A phenylalanine in a loop stood out at this site, offering an aromatic ring beside a run of strands that carried both nonpolar and charged side chains. It belonged to the target, the Babesia duncani protein annotated as bifunctional leucine-rich repeat domain superfamily/leucine-rich repeat/U2 small nuclear ribonucleoprotein A. The binder was a 124-residue nanobody.

Target sequence: MKLTLEIISQARQFLDPTGNRTISLRATKDQYDTIDLSGNNIVKLENFPILPGLKTLIVANNKIAKIGADLADNLPNLTSIVLSGNSISKFADLEPIFRLEHLERLAILDNPVVALEDFYYKVIYNKPCLRYMNFAKVSANDVKAANQLFNMAH

Starting nanobody: QVQLVESGGGLVQAGGSLRLSCAASGRTLSDYAIGWFRQAPGKEREFVAAIRWSSGSTYYADSVKGRFTISRDNAKNTVYLQMNSLKPEDTAVYYCAAEPEKIQFFDEKFFKYWGQGTQVTVSS

Predicted structure:
């Protein structure tokens, strides 16, 4: 079951004290396997209710710069997330994504953070169970390369 | 809804070439990526190539990179797969498929529209 555009248009939106736009799904029932919030000027990805049935979250083309620390607690069974076309600039801000225990697929094109050196392998090092990153299928050799690149520094 | 019709399959000798066509109709294609998957007997369906309609950006599986070329014709709403230097391991049913462009995984689970498939057989 998918969250429809009609339901999204009724979702609460507001400005936080710094003037950034946010959206809340606190009243959303756990009846959707896919939620698409693309193009909604979201600044921080937070305030989800507990949605154990949600498998796919699409938040493309927002202004997401920060991700709430409780994302994995609220979306415990998420397998796919599309963050492309957002404003994530720091690798550390991806930590809540790496805590998604069942995550298999991450799309993150067109975010400032992708300009970091060896970004592809750094993500794989932090989430070696990942099956897809953007358009690339993650291989066992990719995991080995990530380990070789980052294990010797520490 | 999007309707996809493949053509151009057939029998070819190893080292030869074929061009597959996928004619699309129904909706505008501007919000879709169009791709090719293939399935050999007894194997799982695998990604071959895709093109994003809006930008024209192309993507290829490693097994076909440098041998296959995907392209589009906006006026005909048609996607082509030019297959050169064909090998017996390229033998499969080739499917044209479409997914929304915001889905940025070429995982078949996100492709909602599929053609009927066209057989490509490469003899040694």
């Amino acid at each position: 079951m998918k969250l429809t555009l009609e339901i999204i248009s009724q979702a609460r939106q507001f400005l936080d004290p710094t003037g950034n736009r946010t959206i809340s799904l606190r009243a959303t029932k756990d009846q959707y396997d896919t939620i698409d919030l693309s193009g909604n000027n979201i600044v921080k990805l937070e305030n989800f209710p507990i949605l154990p049935g949600l498998k796919t979250l699409i938040v493309a083309n927002n202004k997401i710069a920060k991700i709430g620390a409780d994302l994995a607690d609220n979306l415990p069974n998420l397998t796919s997330i599309v963050l492309s076309g957002n404003s994530i600039s720091k690798f550390a801000d991806l930590e809540p994504i790496f805590r998604l225990e069942h995550l298999e697929r991450l799309a993150i094109l067109d975010n400032p953070v992708v300009a970091l050196e060896d970004f592809y392998y750094k993500v794989i090092y932090n989430k070696p169970c990942l099956r897809y990153m953007n358009f690339a299928k993650v291989s066992a050799n990719d995991v080995k390369a990530a380990n070789q690149l980052f294990n010797m520094a520490h | 809804q999007v309707q996809l019709v493949e053509s151009g399959g057939g029998l070819v000798q190893a080292g030869g070439s074929l061009r597959l066509s996928c004619a699309a109709s129904g909706r505008t294609l501007s919000d879709y990526a169009i791709g090719w998957f293939r399935q050999a007997p007894g194997k799982e369906r695998e990604f071959v190539a895709a093109i994003r309609w809006s930008s024209g950006s192309t993507y290829y599986a490693d097994s076909v990179k440098g041998r296959f070329t995907i392209s589009r014709d906006n006026a005909k709403n048609t996607v082509y797969l030019q297959m050169n230097s064909l090998k017996p391991e390229d033998t499969a049913v080739y499917y044209c498929a479409a997914e929304p462009e915001k889905i940025q995984f070429f995982d078949e689970k996100f492709f909602k529209y599929w053609g009927q498939g066209t057989q490509v057989t490469v003899s040694s």

Nothing was measured in a laboratory: every structure and every outcome was a computed prediction. Numbering runs sequentially along each chain, without an antibody scheme. All mutations were in the binder, and each round was compared with the reference, the best design up to that point.

## Round 1: Positions 106 and 107

Phe106Trp + Asp107Tyr altered CDR3, where Phe106 lay against target Phe135, and Asp107 formed a salt bridge with target Arg105 and touched target Tyr132. With the pair applied, predicted binding weakened sharply, and no reliable pose emerged. Losing the salt bridge was a plausible cause, though the two effects could not be separated.

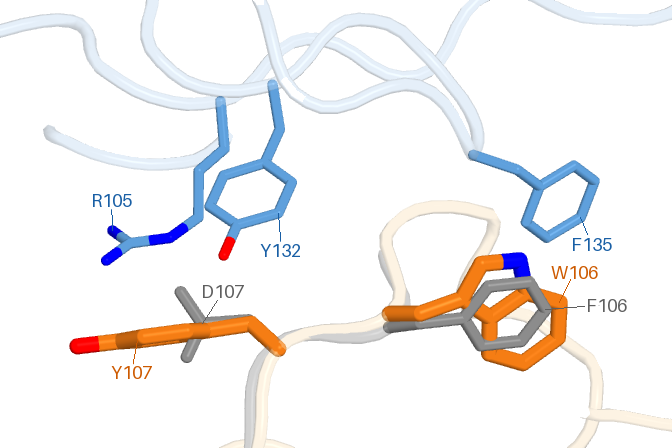
Phe106Trp + Asp107Tyr overlaid on the earlier pose near target Arg105, Tyr132 and Phe135, with old side chains gray, new ones orange and target residues blue. In every panel, a dashed line is a polar contact in that particular model; the text goes by what most predictions agree on, which may be fewer bonds.

## Round 2: Positions 109 and 110

Lys109Asn + Phe110Arg replaced two CDR3 neighbors of target Arg105: a lysine of like charge and a ring resting against it. The binder ended up with far worse predicted binding and no dependable placement. Arginine may have reintroduced the repulsion that removing the lysine should have eased.

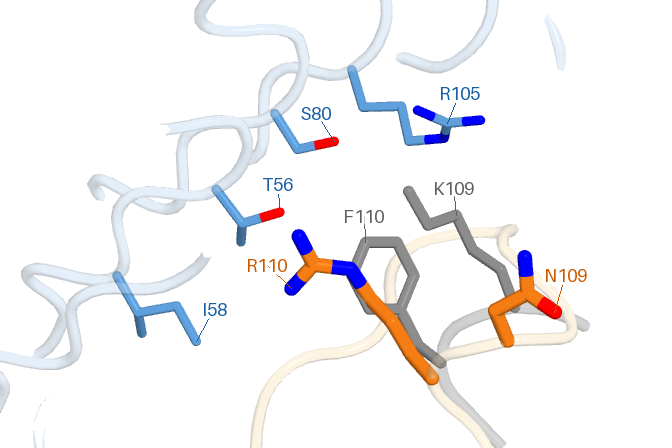
Lys109Asn + Phe110Arg overlaid on the earlier pose near target Ser80 and Arg105.

## Round 3: Positions 52 and 106

Arg52Lys + Phe106Val changed two residues at target Phe135, which Arg52 in CDR2 grazed and Phe106 leaned on. The computed call was neutral, and the reference stayed. Lys52 formed a salt bridge with target Asp110, while Val106 touched target Tyr132 and Phe135. A ring at 106 thus seemed dispensable, unless the new bridge masked a cost.

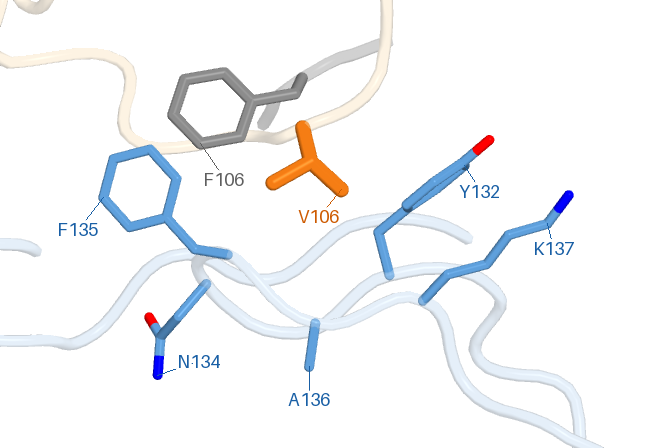
Phe106Val beside target Tyr132, Asn134 and Phe135.

## Round 4: Positions 59 and 105

Tyr59Val + Phe105Tyr involved a CDR2 ring on target Phe135 and a CDR3 ring nestled against target Val82, Arg105, Leu106 and Ala107. The pair was likely a major setback, with no credible model of the complex. Valine may have been too short to reach, or the added hydroxyl unwelcome on a largely nonpolar patch.

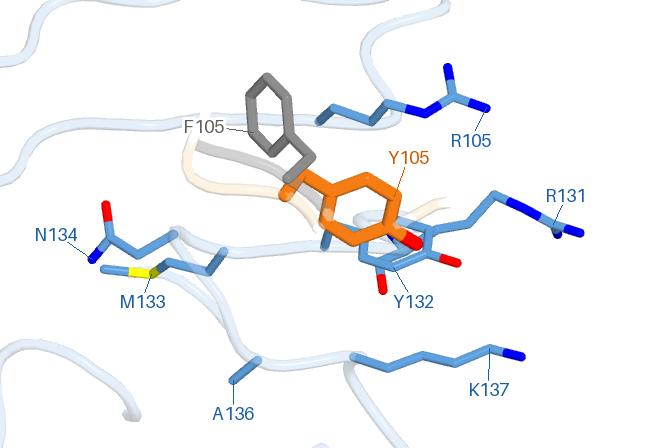
Phe105Tyr overlaid on the earlier pose near target Arg105, Tyr132 and Asn134.

## Round 5: Positions 103 and 110

Ile103Leu + Phe110Tyr modified the CDR3 contacts with target Ile58 and Arg105, respectively. Predicted binding afterward was greatly reduced, and the pose was uncertain. Both substitutions were chemically modest, and the contacts did not explain so large a loss.

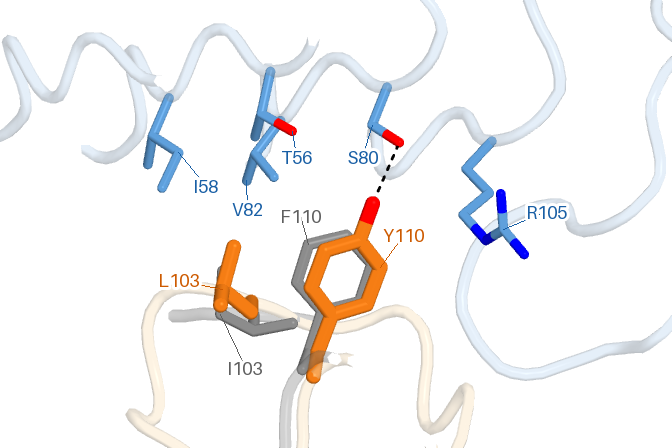
Ile103Leu + Phe110Tyr near target Ile58, Val82 and Arg105.

## Round 6: Positions 103 and 106

Ile103Gln + Phe106Leu exchanged the side chains resting on target Ile58 and Phe135. The pair was predicted to strongly disfavor complex formation, leaving no trustworthy pose. Since valine had been tolerated at 106, suspicion fell more on the polar glutamine facing a hydrocarbon side chain.

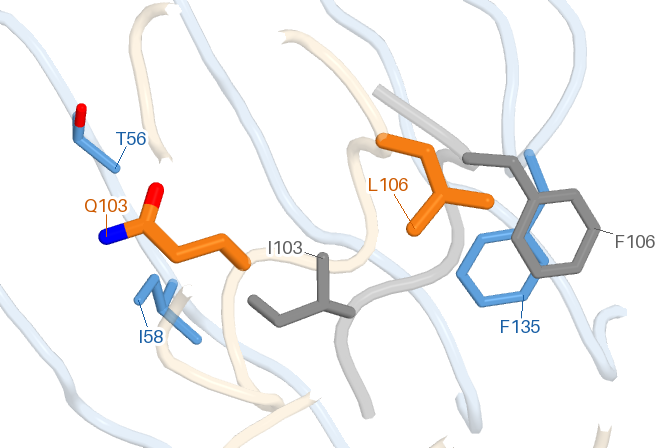
Ile103Gln + Phe106Leu near target Thr56, Ile58 and Phe135.

## Round 7: Positions 103, 109 and 110

Ile103Leu + Lys109Val + Phe110Val changed the contact with target Ile58, along with the positive charge and the ring beside target Arg105. With all three applied, predicted binding strengthened, and this variant became the reference.

Leu103 kept the contact with target Ile58. Val110 lay against target Arg105, Val109 only brushed it, and binder Asp107 now nestled against it as well. Less repulsion and less bulk may have let the arginine settle beside its acidic partner, although no single mutation could be credited. Leucine's presence here also pointed to Tyr110 as the likelier problem in round 5.

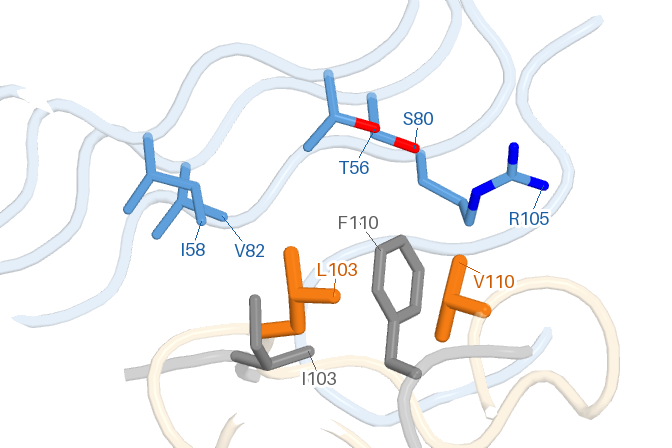
Ile103Leu + Phe110Val near target Ile58, Val82 and Arg105.

## Round 8: Positions 59 and 103

Tyr59Phe + Leu103Arg altered the residues touching target Phe135 and Ile58, respectively. The binder came out far worse in predicted binding, without a settled pose. A charge against the target's isoleucine seemed a greater liability than a missing hydroxyl at 59.

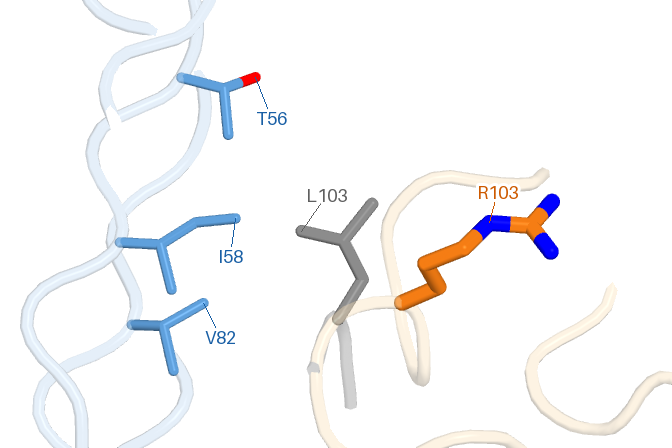
Leu103Arg near target Thr56, Ile58 and Val82.

## Round 9: Positions 52 and 59

Arg52Ile + Tyr59Trp fell in CDR2, where Arg52 now had no steady target contact and Tyr59 rested on target Phe135. The computed call was favorable, and the pair entered the reference. Ile52 also lacked a steady contact, while Trp59 stayed against the target's ring. Its broader indole may have covered that ring better, though removing the charge at 52 could also have helped.

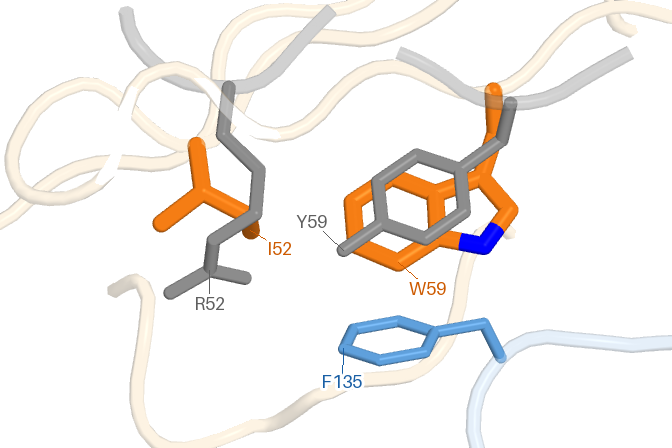
Arg52Ile + Tyr59Trp near target Phe135.

## Round 10: Positions 32 and 106

Tyr32Phe + Phe106Trp combined a CDR1 residue lacking steady target contact with one that, in this reference, both leaned on target Phe135 and shared a backbone hydrogen bond with it. The pair was likely a severe setback, and the model could not place the binder reliably. The contacts did not reveal which mutation was responsible.

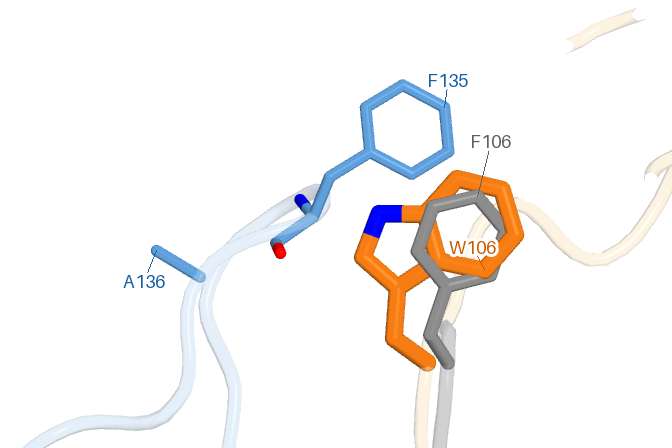
Phe106Trp beside target Phe135 and Ala136.

## Round 11: Positions 102 and 103

Lys102Gly + Leu103Phe replaced two CDR3 residues touching target Ile58, the lysine also forming a salt bridge with target Asp36. Predicted binding dropped steeply, with no convincing pose. Glycine could supply neither charge nor packing and may have loosened the loop, while phenylalanine may have crowded the site.

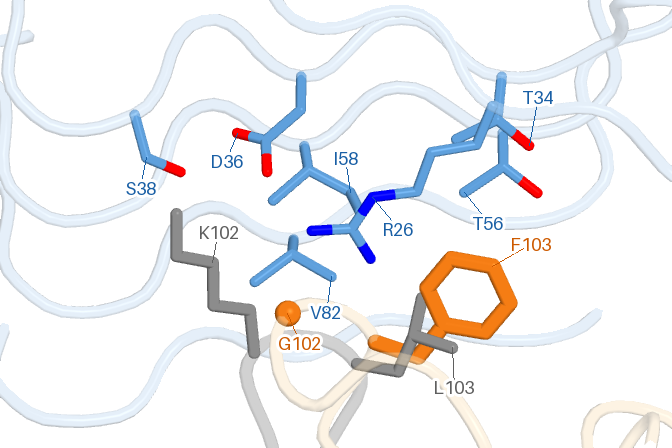
Lys102Gly + Leu103Phe near target Asp36, Thr56 and Ile58.

## Round 12: Positions 102, 104 and 105

Lys102Glu + Gln104Glu + Phe105Ile changed the partner of target Asp36, a glutamine hydrogen-bonded to target Ser84 and the backbone of target Phe135, and the ring on the patch around target Val82. Together they were predicted to heavily disfavor complex formation, and no firm pose remained. Glu102 would have set acid against acid, though any of the three could have contributed.

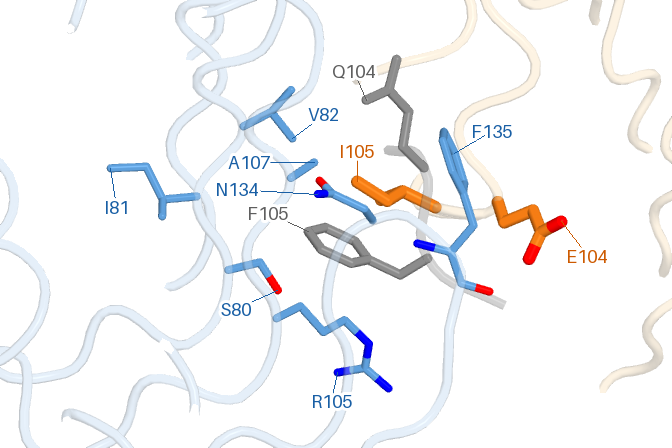
Gln104Glu + Phe105Ile near target Val82, Arg105 and Phe135.

## Round 13: Positions 102 and 105

Lys102Arg + Phe105Pro again addressed the contacts with target Asp36 and the Val82 patch. With these applied, predicted binding weakened greatly, and the placement became unreliable. Arginine retained the charge, so proline, which removes the aromatic ring and constrains the backbone, was the stronger suspect.

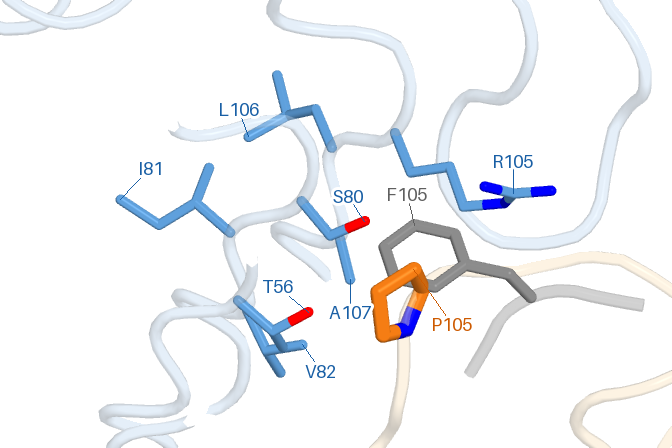
Phe105Pro near target Val82, Arg105, Leu106 and Ala107.

## Round 14: Positions 104, 105 and 106

Gln104Met + Phe105Glu + Phe106Ile rewrote the stretch touching target Ser84, the Val82 patch and Phe135. The binder ended up much worse in predicted binding, with no dependable pose. Methionine lacked glutamine's hydrogen-bonding amide, and glutamate would have brought a charge onto a mostly nonpolar surface.

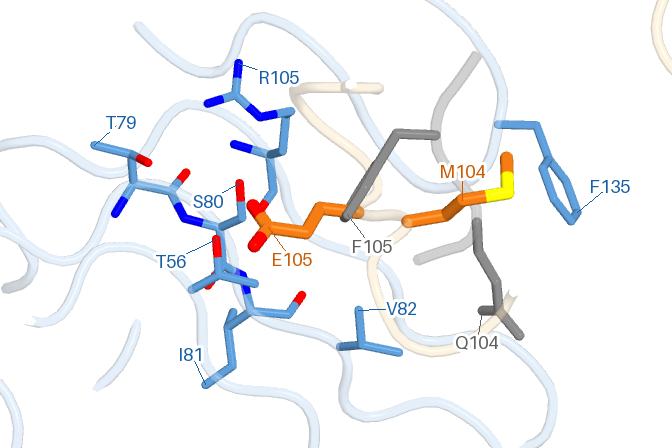
Gln104Met + Phe105Glu overlaid on the earlier pose near target Val82, Arg105 and Phe135.

## Round 15: Positions 102 and 106

Lys102Gly + Phe106Tyr changed the lysine paired with target Asp36 and the ring on target Phe135. The computed call was strongly unfavorable, and the complex was poorly defined. Sharing Gly102 with round 11 implicated the lost lysine, without clearing the tyrosine.

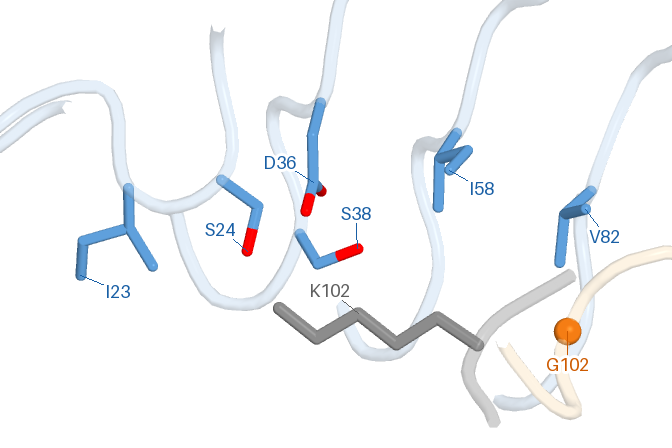
Lys102Gly overlaid on the earlier pose near target Asp36, Ser38 and Ile58.

## Round 16: Positions 102 and 105

Lys102His + Phe105Trp substituted the residues facing target Asp36 and the Val82 patch. This was likely a large setback, with no credible pose. Histidine, shorter and mostly uncharged, would be a poor salt-bridge partner, and tryptophan may have exceeded the available space.

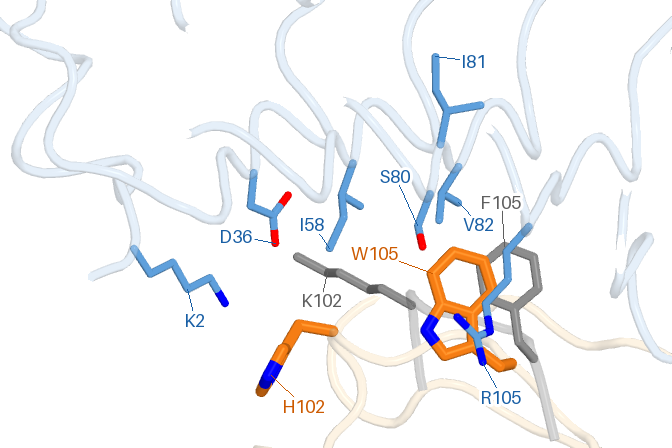
Lys102His + Phe105Trp near target Asp36, Val82 and Arg105.

## Round 17: Positions 52 and 105

Ile52Glu + Phe105Val paired a residue without steady target contact and the ring on the Val82 patch. Predicted binding fell sharply, and the pose was again in doubt. Valine probably could not span the phenylalanine's contacts, though the new charge at 52 may also have mattered.

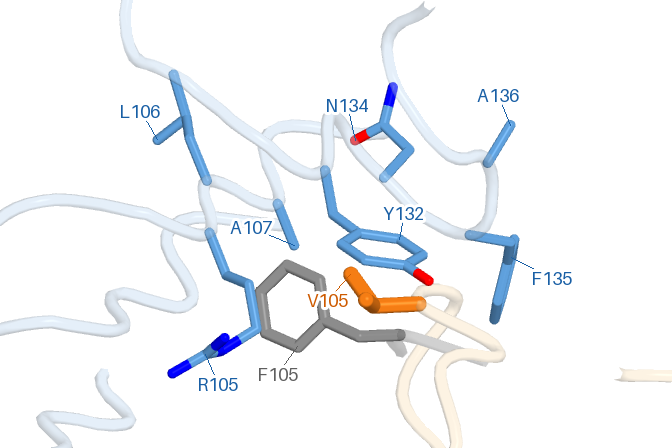
Phe105Val overlaid on the earlier pose near target Arg105, Leu106 and Ala107.

## Round 18: Positions 99 and 106

Glu99Gln + Phe106Trp changed a CDR3 acid with no steady target contact and the ring beside target Phe135. The pair was predicted to favor complex formation and became the reference.

Gln99 made no steady contact either, while Trp106 retained both the packing and the backbone hydrogen bond with target Phe135. A larger ring may have helped, but Trp106 had also appeared in the losses of rounds 1 and 10. Its effect therefore seemed to depend on the accompanying changes, and Gln99 may have acted indirectly.

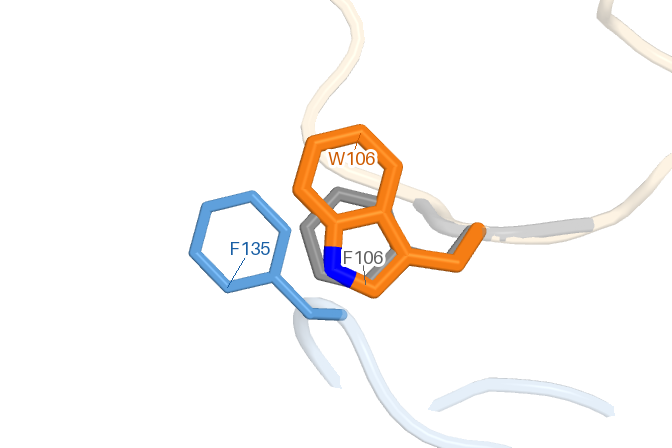
Phe106Trp beside target Phe135.

## The resulting design

The round 18 variant was the best overall, carrying Arg52Ile + Tyr59Trp + Glu99Gln + Ile103Leu + Phe106Trp + Lys109Val + Phe110Val. Its predicted binding was far better than the starting design's, although the modelled interface was only moderately confident.

Final nanobody: QVQLVESGGGLVQAGGSLRLSCAASGRTLSDYAIGWFRQAPGKEREFVAAIIWSSGSTWYADSVKGRFTISRDNAKNTVYLQMNSLKPEDTAVYYCAAQPEKLQFWDEVVFKYWGQGTQVTVSS

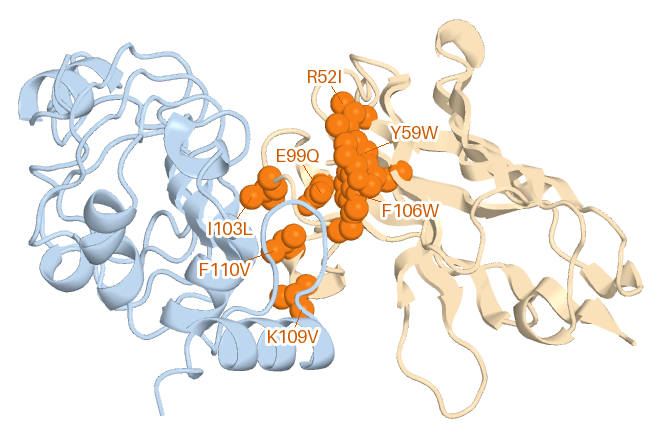
The whole final complex, with the target pale blue, the binder pale orange and side chains that differ from the start as orange spheres.

The predictions favored enclosing target Phe135 with binder Trp59, Gln104 and Trp106, with backbone hydrogen bonds from the last two and Gln104 also bonding to target Ser84. On the strands, they favored lysine at binder 102 for target Asp36, an aliphatic residue at 103 for target Ile58, and phenylalanine at 105 for target Val82, Arg105, Leu106 and Ala107. Every variant replacing binder Lys102 or Phe105 fared far worse, though always alongside other mutations.

Around target Arg105, the predictions favored aspartate at binder 107 and small nonpolar residues at 109 and 110. They argued against positive charge near that arginine, polar or charged side chains facing target Ile58, and giving up the salt bridges at binder 102 and 107.